# Designing a nanobody against toxin HigB-2

The target is the bacterial toxin HigB-2: MEFVRFPAFEKSAAGLLSEVDILDLEMHLAVYPHAGDLIPGGRGLRKLRRPAKGRGKRGGARVIYYHVNAQHLILHIVAYAKNEQEDLDRRQLQILAQLVKTEFP

The starting nanobody, numbered sequentially along its chain: EVQLVESGGGLVQAGGSLRLSCAASGSTFNIFDERWYRQAPGKQRELVASILVGGITDYVDSVKGRFTISRDNAENTLYLQMNSLKPEDTAVYYCWDRPNDGDGRTYWGQGTQVTVSS

The predicted pose of the binder on its target:
């Protein structure tokens, strides 16, 4: 399993997920690539809740990712704190889906 | 409660540049979704640009390559750099913010006038 961290993921994860948190996430997804829920209307985008233990933050983080089955590849797209908006709206999902399509057509 | 104040509007000749600022005051913790809208006389308010968590930007086609949305997290200020301005860019520009505070609230500024003369 290969992992790509999008620039938006690196920026949004800074101060939210430590490198240890991200490595734990990657180890988990290497075994369970479909552990995250498919987002309705997300065109294959998945959301997964993770502990953010390296920050000491209660409630953890939500990670948006995409699994490219044919290439054994996981794209880390963005992360945000779990006490934020619970669901992405339609416009936000379209922007993220287009970003994936642009980088991995 | 969050209060948004736009500034940087004015009169400029076609081909000129302006930088709009939107200073947020009140309690904000993280940026999730911030936008610039504009409303020309007699027209509906339209989206111009947005910036999402992680710095992901999006633009309406008519401003791509000319306008740049950005944010200064330390100053809690949203910017719109407008280059190669055209008379059709004449409008009141509004900032819009949905802070990541769990309440789902959205906030509008009162707007700043941009006038581009030919």
């Amino acid at each position: 399993m290969e992992f790509v961290r999008f620039p938006a993921f690196e920026k949004s994860a800074a101060g939210l997920l430590s490198e240890v948190d991200i490595l734990d996430l990657e180890m988990h997804l290497a075994v369970y690539p479909h552990a995250g829920d498919l987002i309705p209307g997300g065109r294959g985008l998945r959301k997964l809740r993770r502990p953010a233990k390296g920050r000491g933050k209660r409630g953890g983080a939500r990670v948006i990712y995409y699994h490219v089955n044919a290439q054994h590849l996981i794209l880390h797209i963005v992360a945000y704190a779990k006490n934020e908006q619970e669901d992405l709206d339609r416009r936000q999902l379209q922007i993220l889906a287009q970003l994936v399509k642009t980088e991995f057509p | 409660e969050v209060q948004l104040v736009e500034s940087g509007g004015g009169l400029v000749q076609a081909g000129g540049s302006l930088r709009l600022s939107c200073a947020a005051s009140g309690s904000t913790f993280n940026i999730f979704d911030e936008r610039w809208y504009r409303q020309a006389p007699g027209k509906q308010r339209e989206l111009v640009a947005s910036i999402l968590v992680g710095g992901i930007t999006d633009y309406v086609d008519s401003v791509k390559g000319r306008f740049t949305i950005s944010r200064d997290n330390a100053e809690n200020t949203l910017y719109l750099q407008m280059n190669s301005l055209k008379p059709e860019d004449t409008a009141v520009y509004y900032c819009w913010d949905r802070p990541n505070d769990g309440d789902g609230r959205t906030y509008w500024g009162q707007g700043t006038q941009v006038t581009v003369s030919s």

Every structure and binding outcome here is a computed prediction, not a measurement.

## The binder loops facing N83 to Q92

Binder D33, in CDR1, hydrogen-bonds to target Q92 near the like-charged target D89, while N100, in CDR3, grazes target N83. Does D33→Y/N100→D hurt binding?

Prediction: Yes, it hurts. The variant has no reliably modelled binding mode, so the starting design remains the parent, the best design so far. Tyrosine may be too bulky for this polar spot, but either swap could be responsible.

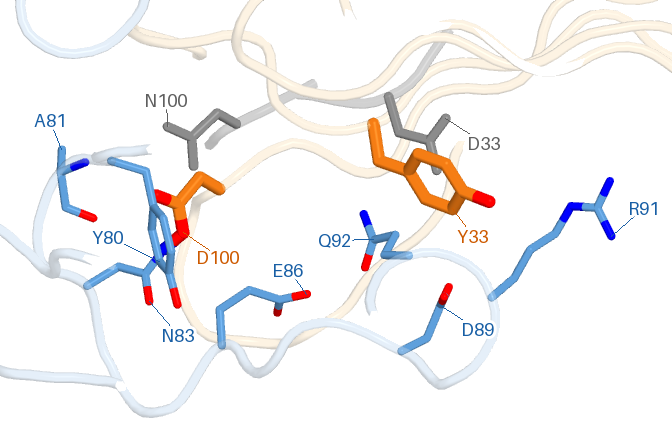
D33→Y/N100→D near target N83, D89 and Q92, with old side chains gray, new ones orange and target residues blue. These views use one predicted model apiece and draw its polar contacts as dashes; the text follows the consensus of the predictions, so the two can differ.

Binder F32, in CDR1, rests against target Y80 and L88, and S50, in CDR2, hydrogen-bonds to target R91. Is binding better after F32→M/S50→Y?

Prediction: No, it is worse, and the binder's placement becomes uncertain. Methionine lacks phenylalanine's flat ring, and tyrosine needs far more room than serine. Either change could disturb the fit.

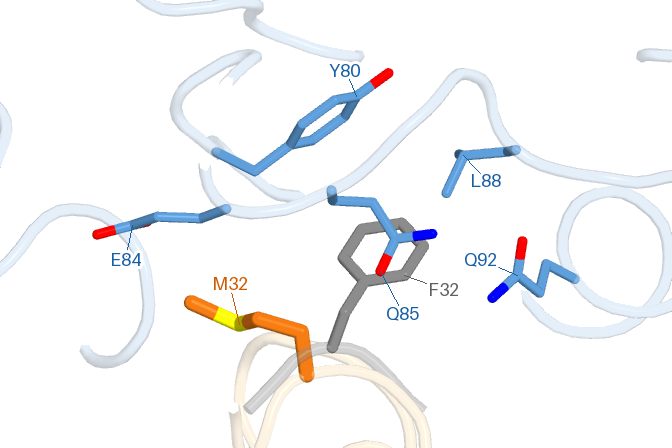
F32→M with target Y80, Q85, L88 and Q92.

Binder D33 bonds to target Q92 beside D89, and D101, in CDR3, only brushes target N83. Does D33→E/D101→N make the association less stable?

Prediction: No, it becomes more stable, and this variant is the new parent. E33 keeps the Q92 bond and stays near D89, but adds a salt bridge to target R91, plausibly through its longer reach. N101 makes no lasting contact. Binder N30 gains a hydrogen bond to the target's E84 backbone, I31 meets E84 and V53 meets V78, while L52 leaves Q92. The bridge is an appealing explanation, though neither swap is tested alone.

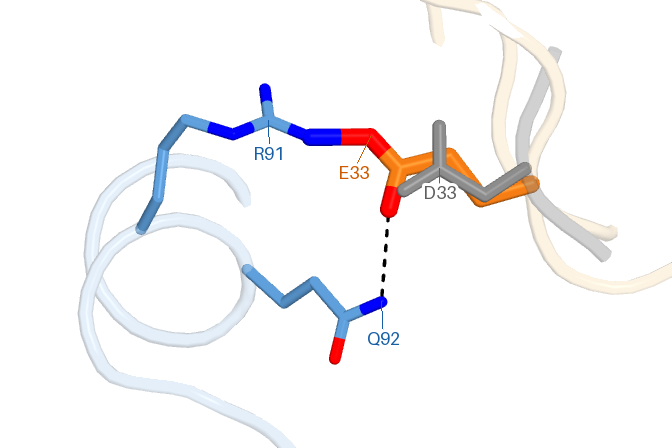
D33→E with target R91 and Q92.

## The nonpolar contacts of CDR1 and CDR2

Binder I56, in CDR2, lies against the target's helical residues A8 and L99. Does I56→L hurt binding?

Prediction: Yes, badly. L56 touches the same residues, and binder L52 even regains target Q92, so the contacts do not explain the loss. Isoleucine's branching close to the backbone may matter to the fit or to the loop's shape.

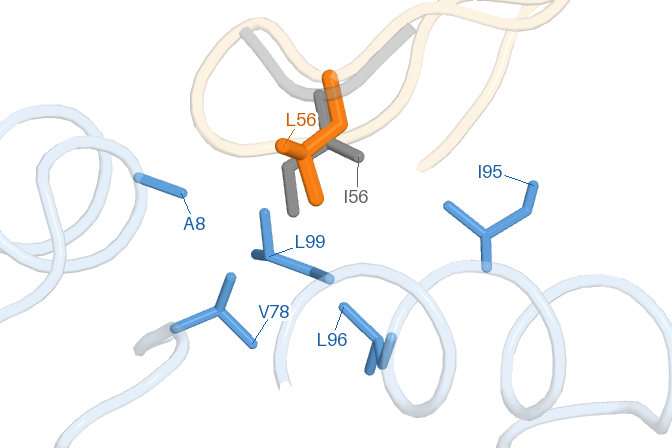
I56→L with target A8, I95, L96 and L99.

In the parent, binder F32 nestles among target Y80, Q85, L88 and Q92. Is binding better after F32→V?

Prediction: No, it is far worse, with no dependable docking arrangement. This lone swap shows that nonpolar character is not enough here. Valine is probably too short to cover the surface that the ring spans.

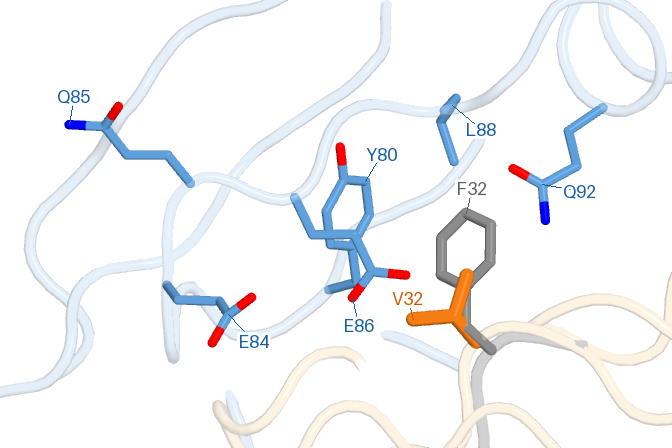
F32→V with target Y80, Q85, L88 and Q92.

Beside F32 and its contacts around target Y80, binder E33 links to target R91 and Q92. Does F32→L/E33→Y make the association less stable?

Prediction: Yes, much less stable, and the complex cannot be modelled with confidence. Leucine gives up the aromatic face, and tyrosine cannot form the salt bridge. Both losses may contribute.

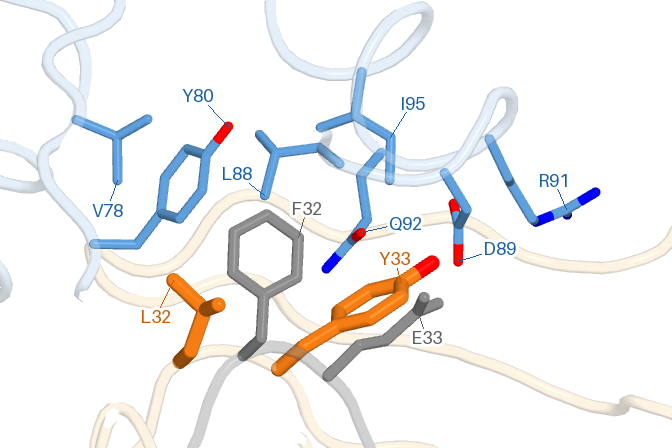
F32→L/E33→Y with target Y80, L88, R91 and Q92.

Binder F32 covers the target patch around Y80 and L88, while V53, in CDR2, sits against target S12 and V78. Does F32→H/V53→A hurt binding?

Prediction: Yes, severely, leaving the binder without a clear position. Histidine keeps a ring but is smaller and more polar, and alanine offers V78 less surface. The paired swaps leave open whether histidine alone would be tolerated.

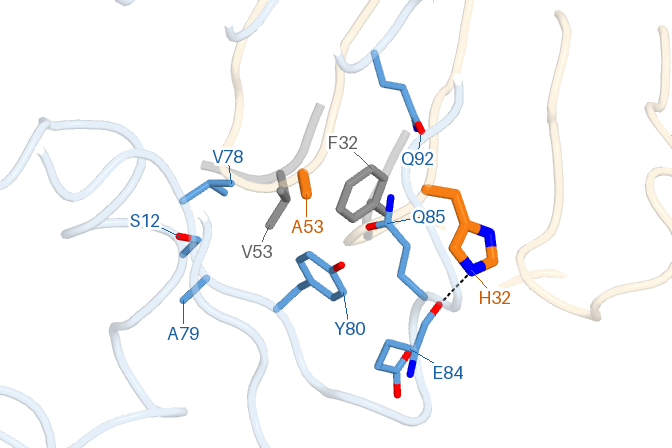
F32→H/V53→A with target S12, V78, Y80 and Q92.

Binder F32 contacts target Y80 and L88, and E33 pairs with target R91 while lying near D89. Is binding better after F32→I/E33→K?

Prediction: No, it is far worse, and no trustworthy arrangement emerges. Lysine might complement D89, but it would also bring a positive charge toward R91. That reversal, the missing ring or both may account for the result.

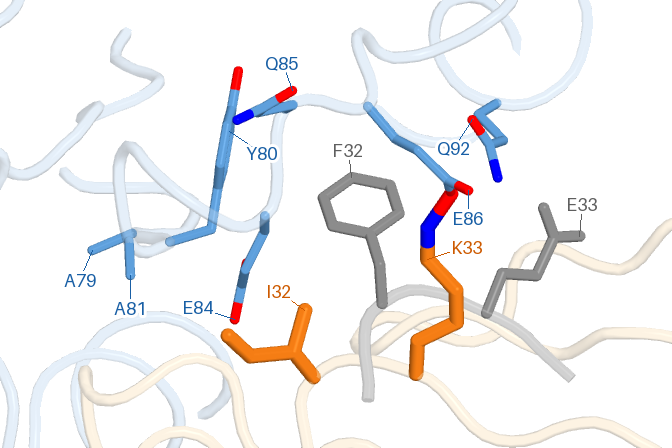
F32→I/E33→K with target Y80, E84, Q85 and Q92.

Binder F32 fills the space by target Y80 and L88, and N100 in this parent hydrogen-bonds to the target's N83 backbone. Does F32→G/N100→L make the association less stable?

Prediction: Yes, by a wide margin, and the binding geometry is unresolved. Glycine removes the side chain altogether, while leucine's side chain cannot hydrogen-bond, so nonpolar and polar contacts are probably lost together.

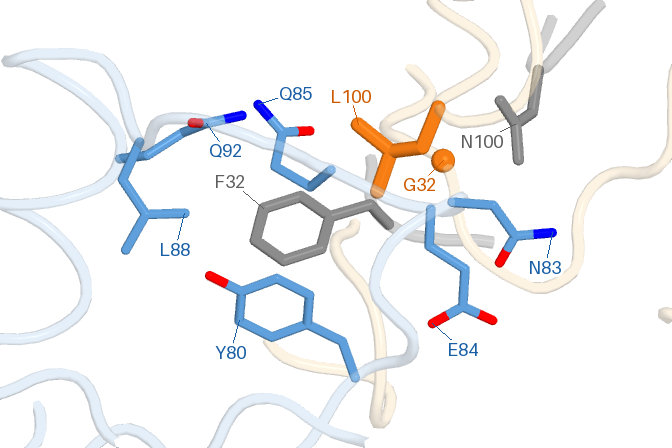
F32→G/N100→L laid onto the parent's pose, with target Y80, N83 and L88.

Binder F32 lies against target Y80 and L88, and I56 against target A8 and L99. Does F32→S/I56→Y hurt binding?

Prediction: Yes, greatly, and the model finds no convincing placement. Serine likely leaves a gap at one patch, while tyrosine may fit poorly at the other, where even leucine is disfavored.

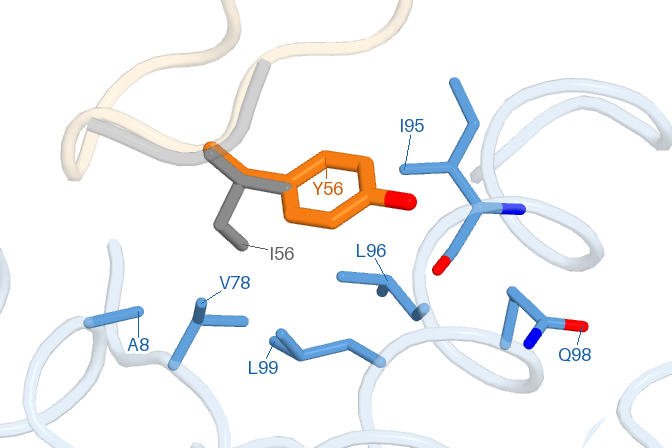
I56→Y laid onto the parent's pose, with target A8, I95, L96 and L99.

## The target helix bearing R91 and I95

Binder S50 hydrogen-bonds to target R91, and D58, also in CDR2, leans on target I95. Is binding better after S50→Q/D58→W?

Prediction: No, it is much worse, with the binder's orientation in doubt. Both replacements are larger and may crowd the helix. Tryptophan also removes a negative charge from the neighborhood of R91.

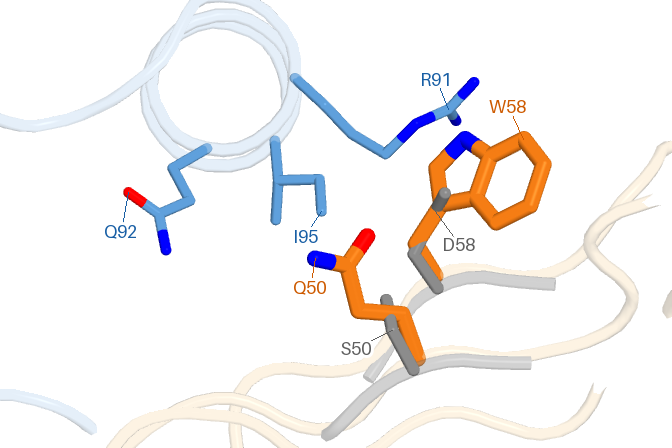
S50→Q/D58→W with target R91, Q92 and I95.

Binder E33 and S50 both engage target R91, and E33 also bonds to Q92. Does E33→N/S50→Q make the association less stable?

Prediction: Yes, far less stable, with no credible bound structure. Both amides can hydrogen-bond, but asparagine is shorter than glutamate and uncharged, and glutamine is longer than serine. R91 seems to need partners of suitable length and charge, beyond mere polarity.

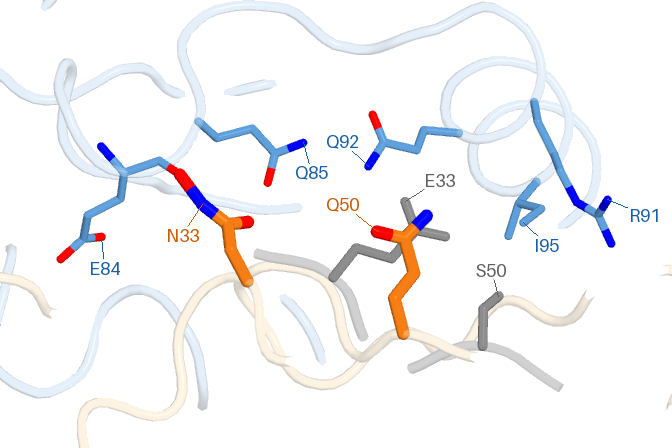
E33→N/S50→Q with target R91, Q92 and I95.

## CDR3, CDR1 and the target loop from E84 to D89

Binder R105, in CDR3, has no persistent contact with the target. Does R105→E hurt binding?

Prediction: No, it helps, and the variant becomes the parent. E105 makes no steady contact either, so direct interactions do not explain the gain. The charge reversal might alter long-range electrostatics or the conformation of CDR3.

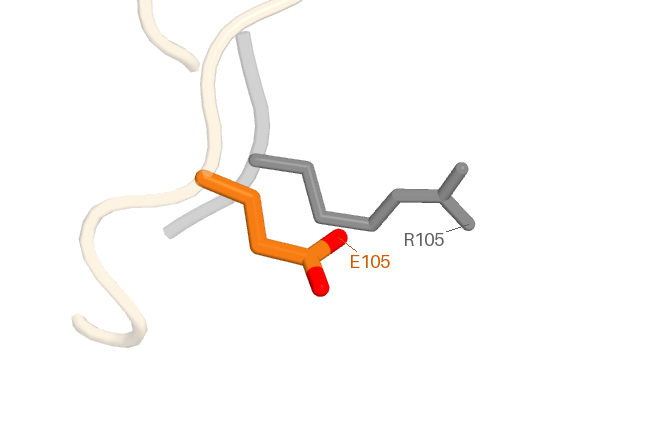
R105→E, with no target residue close enough to be drawn.

Binder I31, in CDR1, rests on target E84, and F32 touches target Y80, Q85, L88 and Q92. Is binding better after I31→N/F32→S?

Prediction: No, it is worse. N31 only skims E84, and S32 only skims Q85. Binder L52 gains target Q92, I56 gains L96 and N100 bonds to the E84 backbone, while framework residue L47 loses target R91. The binder can still dock with serine at 32, but the new contacts apparently fail to offset the lost nonpolar surface.

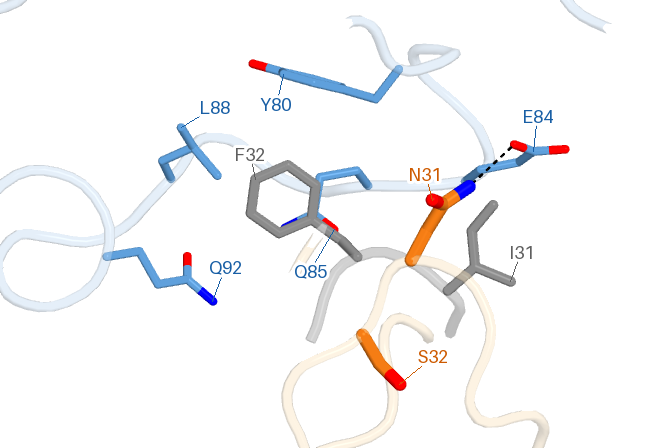
I31→N/F32→S with target Y80, E84, Q85 and L88.

Binder I31 contacts target E84, and E33 holds target R91 and Q92. Does I31→T/E33→V make the association less stable?

Prediction: Yes, much less stable, and the binder shifts. T31 has no regular partner, V33 only brushes Q92, and F32 loses target Q85 and Q92. Binder R35 moves away from the like-charged R91, while V53 reaches target K11, I56 reaches I95 and N100 bonds to the S12 backbone. The original side chains probably help hold CDR1 in register.

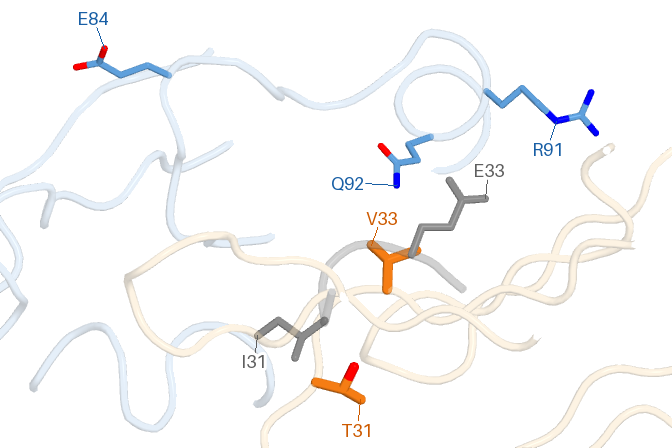
I31→T/E33→V with target E84, R91 and Q92.

Binder R35, in CDR1, forms a salt bridge with target D89 despite sitting near R91, and R98, in CDR3, lightly touches target Q85. Does R35→Y/R98→L hurt binding?

Prediction: Yes, heavily, and no reliable complex is found. Any relief of repulsion from R91 seems outweighed by removing positive charge near D89. R98 bridges to that aspartate in the starting design, so either arginine could matter.

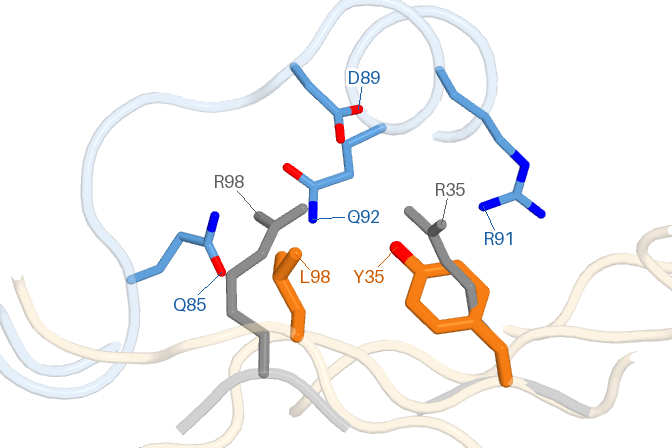
R35→Y/R98→L laid onto the parent's pose, with target Q85, D89 and R91.

## The CDR2 turn and the target's first helix

Binder G54 makes glancing contact with target A8, K11 and S12. Is binding better after G54→D?

Prediction: No, it is far worse, and the binder has no well-defined placement. Although K11 offers an opposite charge, there may be no room for a side chain so close to the helix. The turn may also need backbone angles that favor glycine.

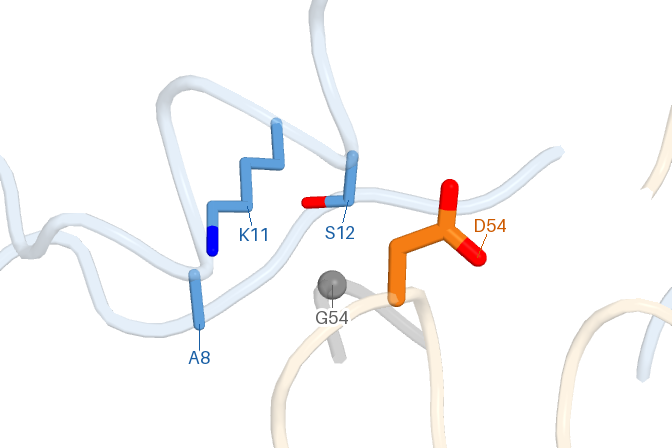
G54→D laid onto the parent's pose, with target A8, K11 and S12.

Neither binder G55, in CDR2, nor T106, in CDR3, keeps a contact with the target. Does G55→D/T106→S make the association less stable?

Prediction: No, it becomes more stable, and both swaps are kept. D55 lies against target K11 and forms a salt bridge with it, binder F32 gains target E84, and S106 stays out of contact. The bridge is the likeliest cause, though it is not isolated from T106→S. Position 55 appears to offer an aspartate the room that 54 lacks.

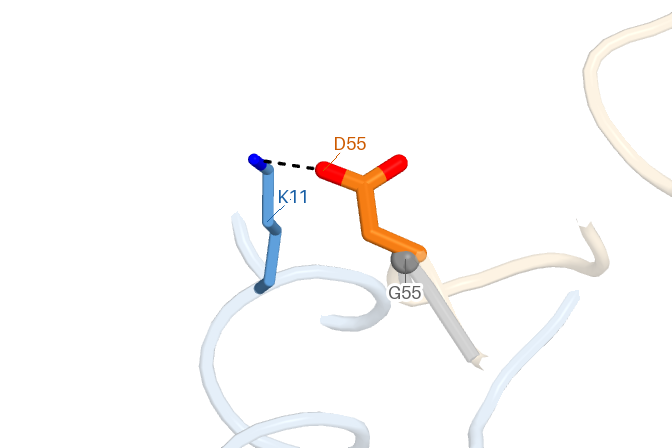
G55→D with target K11.

## The whole interface

The best design carries D33→E/G55→D/D101→N/R105→E/T106→S. It is predicted to bind far better than the starting nanobody, with a confidently modelled interface.

Its sequence is: EVQLVESGGGLVQAGGSLRLSCAASGSTFNIFEERWYRQAPGKQRELVASILVGDITDYVDSVKGRFTISRDNAENTLYLQMNSLKPEDTAVYYCWDRPNNGDGESYWGQGTQVTVSS

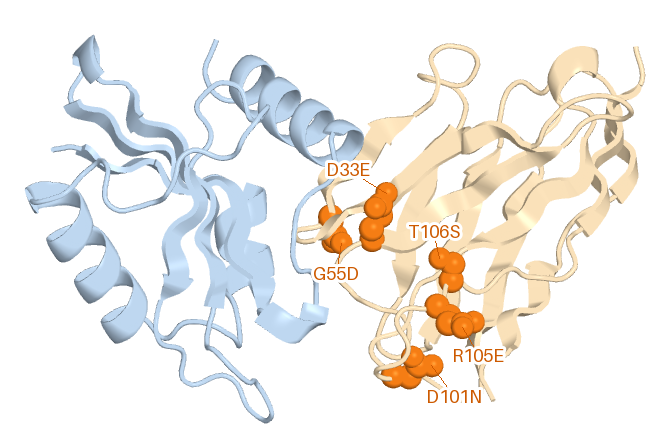
The final complex, with the target pale blue, the binder pale orange and side chains that differ from the start as orange spheres.

The predictions favor a broad aromatic side chain at binder position 32, against target Y80, E84, Q85 and L88. Every variant that replaces F32 fares worse, although only valine is tested alone. Next to it, binder I31 and N30 hold target E84 through nonpolar contact and a backbone hydrogen bond. In CDR2, branched nonpolar residues suit the surface: L52 on target I95, V53 on V78, and I56 on A8 and L99, where even leucine is a poor substitute.

Acidic side chains are favored where they can reach the target's basic ones. Binder E33 pairs with target R91 and bonds to Q92, and D55 pairs with K11. Small, polar S50 also bonds to R91, with binder L47 against that arginine and D58 against target I95. Away from direct contact, glutamate is preferred to arginine at binder position 105.

The predictions argue against shrinking F32, altering I56 or putting aspartate in place of G54. On the less specific evidence of paired swaps, they also discourage enlarging S50, losing the acid at 33, making position 31 polar, and removing R35 and R98 together.